Researcher: The target is an HK97 gp10 family phage protein from Micromonosporaceae: MARTKITFKPGALERIGRQAVEQFNAKMQPVMDEVFEECSGRPVGEVKPVLARHWTAGGGKPIPEPQLTRWAELISGGQRIVLRNGG

The starting nanobody, numbered sequentially along its chain, is: QVQLVESGGGLVQAGASLRLSCAASGSDDSRFVLAAGWYRQAPGKQRELVAAIITLSGTPNYADSVKGRFTISRDRAKNMVYLQMNSLKPEDTAVYYCNFLWPYFGRVEESWGQGTQVTVSS

Modeller: All structures and binding effects here come from computation rather than experiment.

Researcher: What does the binder edit R31G/I54L/F105W do?

Modeller: It ranks about the same, so the start remains the reference. In CDR3, W105 keeps the contacts with target I63 and W71 and adds P64 and Q67, but binder F32 loses target F24.

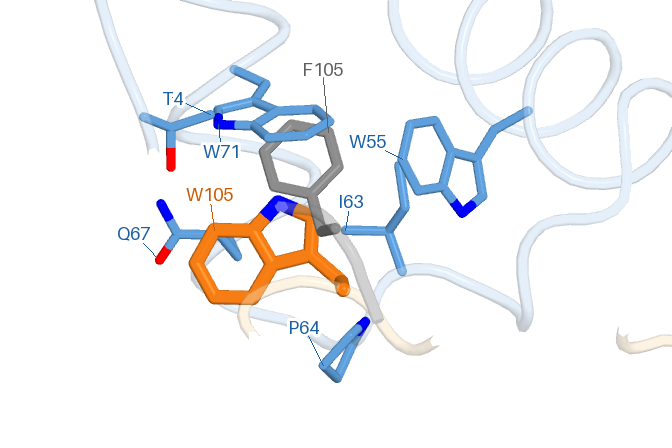
F105W, old side chain gray and new orange, with target I63, P64, Q67 and W71 in blue. Each close-up shows one of several predicted models, with close polar atoms joined by dashes; some don't hold up in repeat predictions, and the text doesn't count them.

Researcher: And F32Y/P103Y/G106L?

Modeller: Predicted binding is far stronger, making this the reference. The binder shifts: Y32 and Y103 both meet target F24, while L106 reaches target A2 and W71 and forms a backbone hydrogen bond with K5. Aromatic rings around F24 plausibly help, though no edit is isolated.

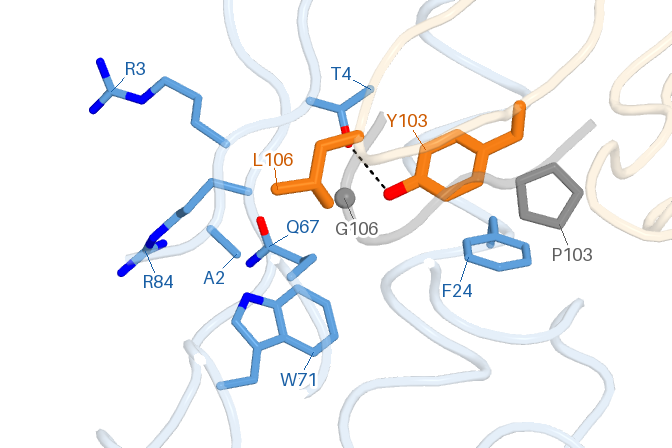
G106L and P103Y with target A2, T4, F24 and W71.

Researcher: What about L34W/L101D/E110M?

Modeller: It ranks far worse, with no reliable placement on the target. Binder L101 lies against target F8 and L13 in the reference, so aspartate may bury a charge. Tryptophan at 34 could also crowd target A20.

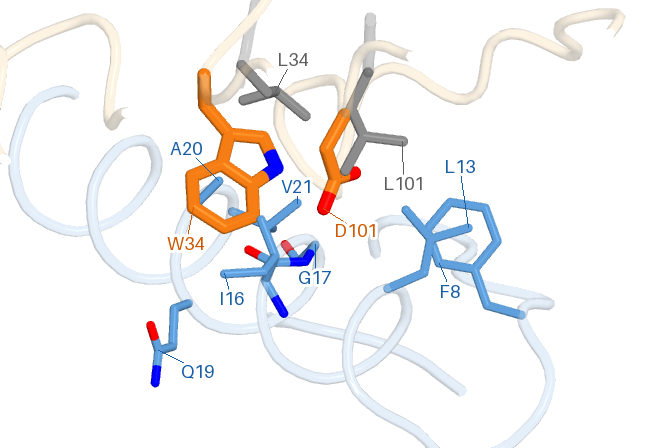
L101D and L34W, overlaid on the reference pose, with target F8, L13 and A20.

Researcher: How does D29H/Y103P/L106D fare?

Modeller: Predicted affinity is far lower. Binder P103 keeps target F24 but loses T4, while D106 gives up target A2, W71 and the backbone bond to K5.

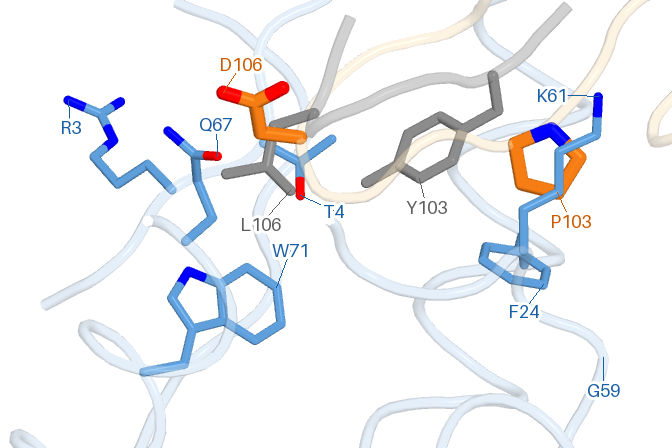
L106D and Y103P with target T4, F24 and W71.

Researcher: And S30W/R31K/V108P?

Modeller: It is predicted to destabilize the complex greatly. Binder P108 still contacts target I6 and F8, but the backbone bond to K5 disappears, perhaps because proline has no amide hydrogen to donate.

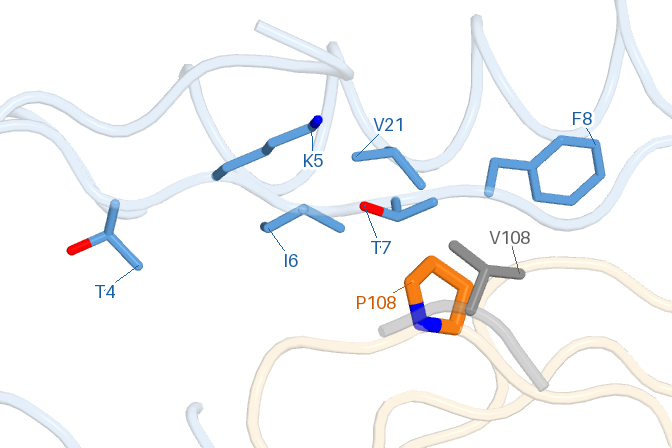
V108P with target K5, I6, F8 and V21.

Researcher: What happens with D29T/S30T/L106G?

Modeller: It ranks worse. The threonines stay peripheral, like the residues they replace. Binder G106 loses leucine's contacts with target A2 and W71 and the bond to K5, a possible cost in this pose.

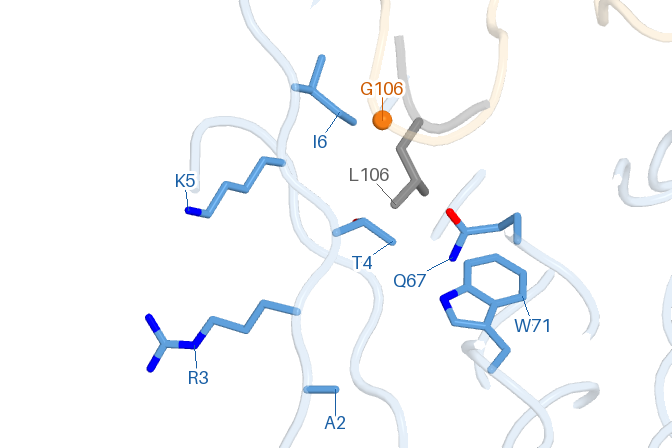
L106G with target A2, K5 and W71.

Researcher: And Y32S/I54E/S57G?

Modeller: Predicted binding is far weaker, and no dependable arrangement emerges. In the reference, CDR2's I54 rests on the target helix at I16, Q19 and A20, and binder Y32 meets target F24. Adding charge and removing a ring probably suit this largely nonpolar surface poorly.

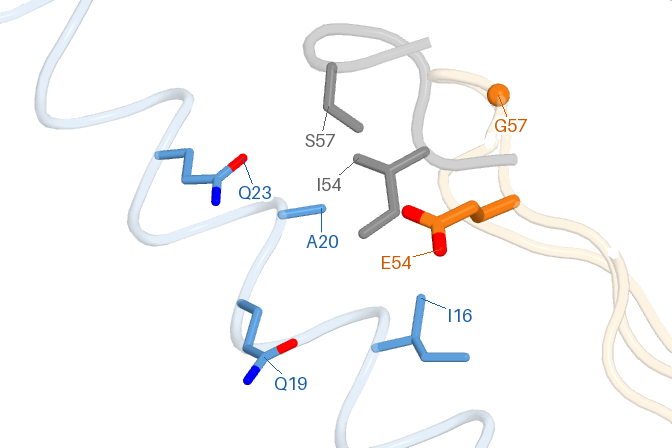
I54E and S57G with target I16, Q19, A20 and Q23.

Researcher: What about D29S/Y103P/L106G?

Modeller: This ranks far worse. The binder moves, P103 retains target F24 without T4, and G106 only grazes the target. The drop exceeds that for D29T/S30T/L106G, suggesting that Y103 matters.

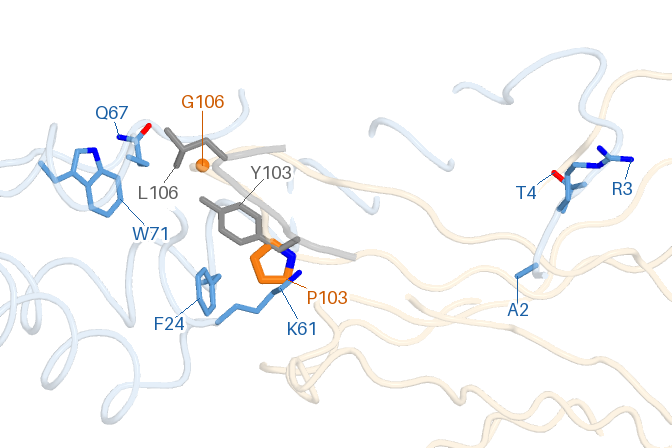
L106G and Y103P with target A2, T4, F24 and W71.

Researcher: How about Y32V/I54L/N99Y?

Modeller: It is predicted to be very damaging. Binder Y99 gains fuller contact with target L13, but V32 loses target F24, and L54 trades target I16 and Q19 for Q23. Shape may matter here as well as hydrophobicity.

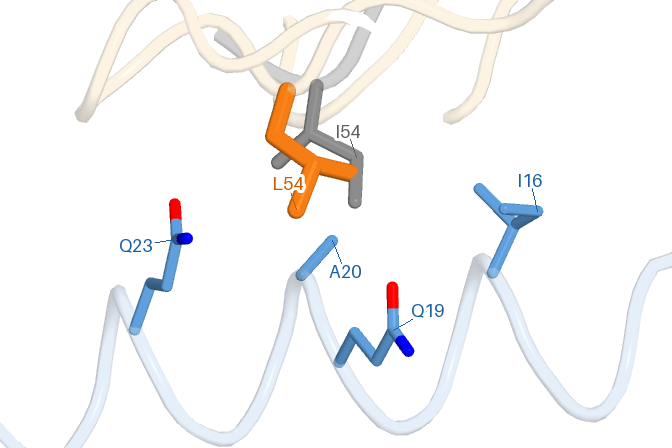
I54L with target I16, Q19, A20 and Q23.

Researcher: And Y32N/L56F/L106N?

Modeller: Predicted affinity is lower. Binder F56 keeps leucine's partners, and N32 adds a hydrogen bond to target K61's backbone. However, N106 loses the close contacts and backbone bond of L106, which may outweigh that gain.

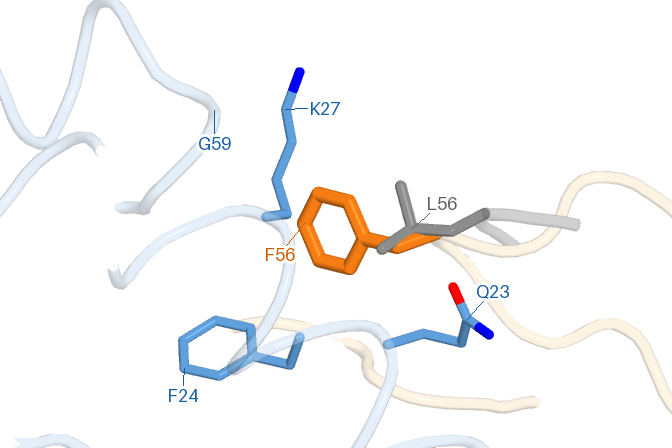
L56F with target Q23, F24 and K27.

Researcher: What does Y32K/F105L/L106N do?

Modeller: It ranks far worse. In a shifted pose, binder N106 hydrogen-bonds to target N25 and L83, but I54 loses target Q19 and A20, and L56 loses target Q23. The new bonds apparently cannot offset a loosened CDR2.

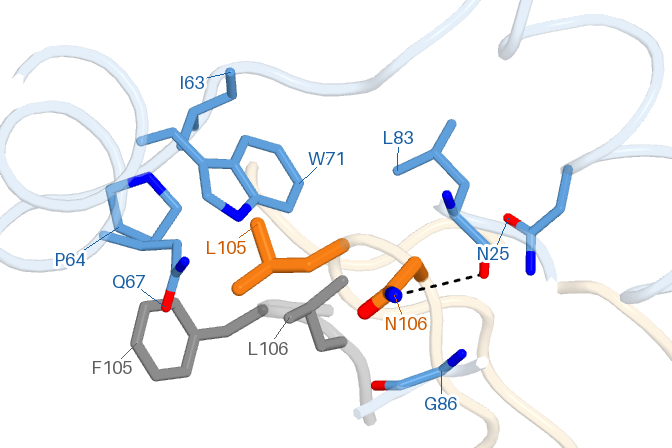
L106N and F105L with target N25, I63, W71 and L83.

Researcher: And R31K/Y103P/L106G?

Modeller: Predicted binding is much weaker. The binder repositions, and neither its Y32 nor its P103 holds target F24, again suggesting that covering this ring matters.

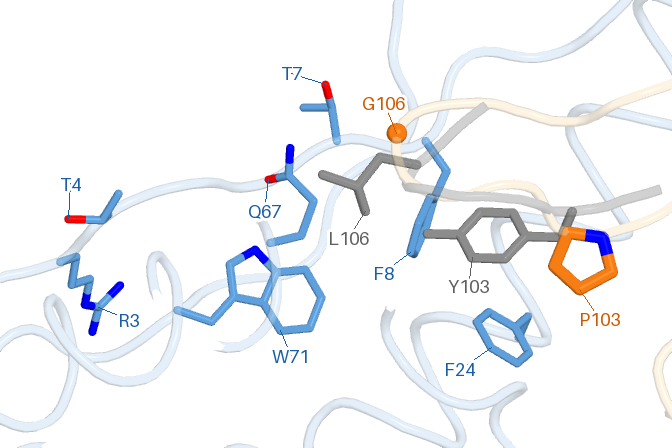
L106G and Y103P with target T4, T7, F24 and W71.

Researcher: How does R31D/A35M/F105S fare?

Modeller: It is predicted to destabilize the complex substantially. Binder M35 settles against target I16, but S105 only brushes target P64 and Q67, where phenylalanine sits closely. The pose also shifts and binder L34 loses target A20, leaving the cause unclear.

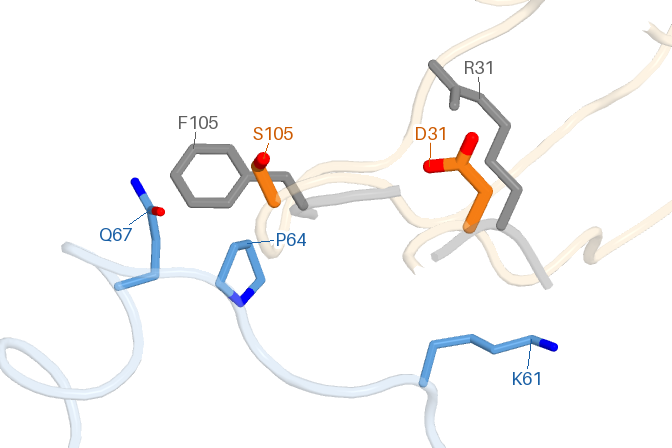
F105S and R31D with target K61, P64 and Q67.

Researcher: What about F105G/L106G/E110D?

Modeller: It ranks better and becomes the reference. The old side-chain contacts largely vanish, but the binder shifts: G106 bonds backbone to backbone with target G87, Y103 reaches target W55, and S30 meets target P64. Adjacent glycines may let CDR3 settle differently. Since other combinations containing L106G rank worse, the benefit seems to depend on context.

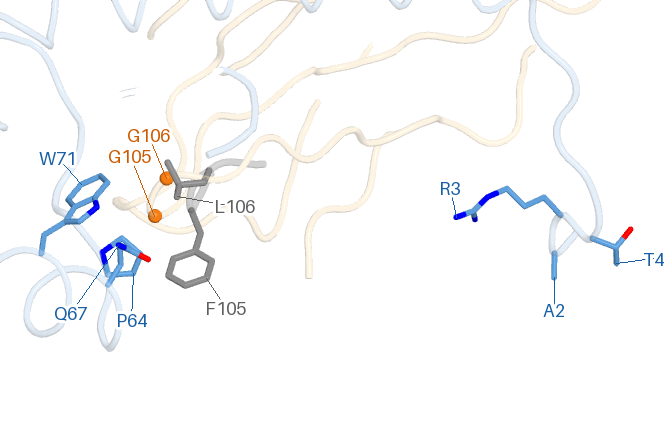
L106G and F105G with target A2, P64, Q67 and W71.

Researcher: And L34I/Y103D/R107Q?

Modeller: Predicted affinity is far lower. Binder I34 keeps target A20 and F24, but as the pose changes, D103 loses target W55 and Y32 loses target F24. Despite a hydrogen bond to target K61's backbone, aspartate seems a poor substitute among aromatic rings.

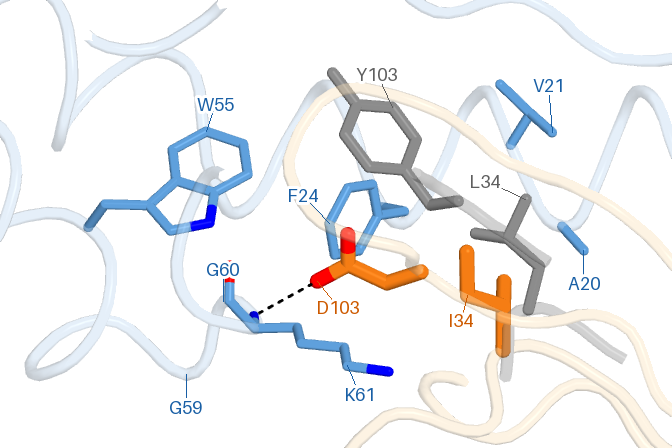
Y103D and L34I with target A20, F24, W55 and K61.

Researcher: What happens with D29W/A52L/Y103I?

Modeller: It ranks far worse, without a trustworthy pose to interpret. Leucine may crowd target I16, which binder A52 contacts, and isoleucine may fail to span target F24 and W55 as Y103 does.

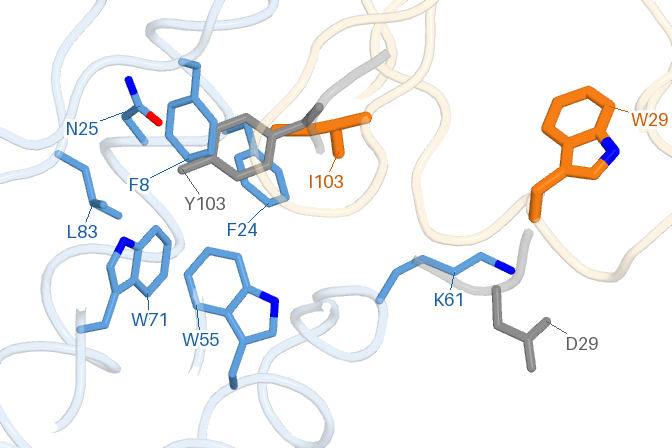
Y103I and D29W with target F24, W55 and K61.

Researcher: And D29T/S30G/L56S?

Modeller: Predicted binding is weaker. Binder G30 loses serine's hydrogen bond to target P62's backbone and its contact with P64. Binder S56 keeps target Q23 but loses F24 and K27. Either truncation could contribute.

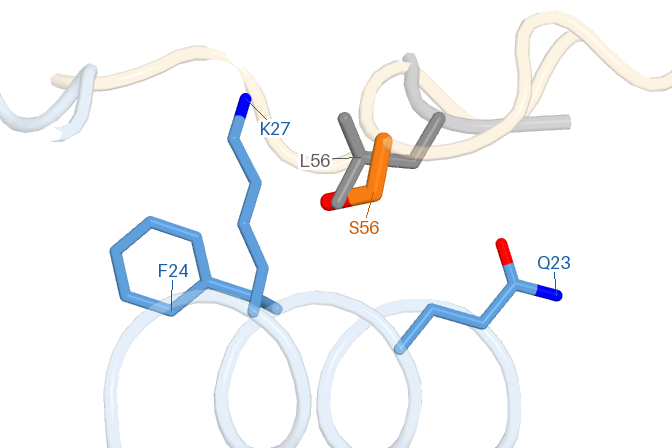
L56S with target Q23, F24 and K27.

Researcher: Which design ranks best overall?

Modeller: The one carrying F32Y/P103Y/F105G/E110D, with position 106 back at its original glycine. It ranks far better than the start, with a confidently predicted interface: QVQLVESGGGLVQAGASLRLSCAASGSDDSRYVLAAGWYRQAPGKQRELVAAIITLSGTPNYADSVKGRFTISRDRAKNMVYLQMNSLKPEDTAVYYCNFLWYYGGRVEDSWGQGTQVTVSS

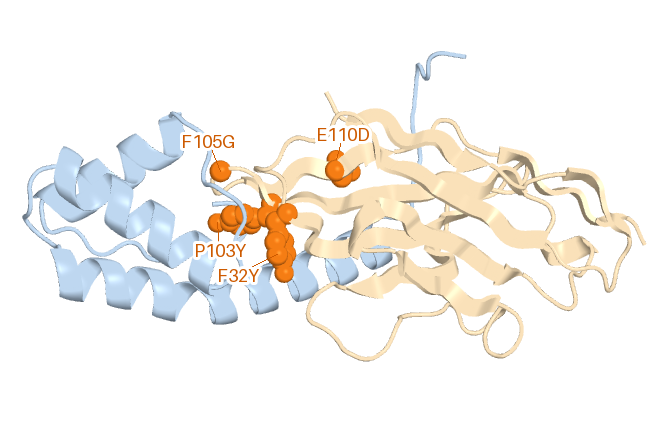
The final complex, target pale blue and binder pale orange, with side chains differing from the start as orange spheres.

Researcher: What does this target want from a binder?

Modeller: The predictions favor nonpolar coverage of the target's helical face from L13 to F24. Binder Y32, L34, L56 and Y103 surround target F24, with the aromatic ring at 103 also reaching target W55. Small A52 and branched I54 cover target I16, while framework aromatics Y39 and W112 meet target L13.

They also favor small hydrogen-bonding side chains at the edges: binder S30 to target P62's backbone, and S57 to target Q19 and Q23. Paired glycines at 105 and 106 appear to let CDR3 bond with target G87.

Combinations that put acids at binder 54, 101 or 103, replace Y32 or Y103, enlarge 34 or 52, or shrink 30 and 56 are disfavored. Because the edits come in groups, each single-position preference remains an inference.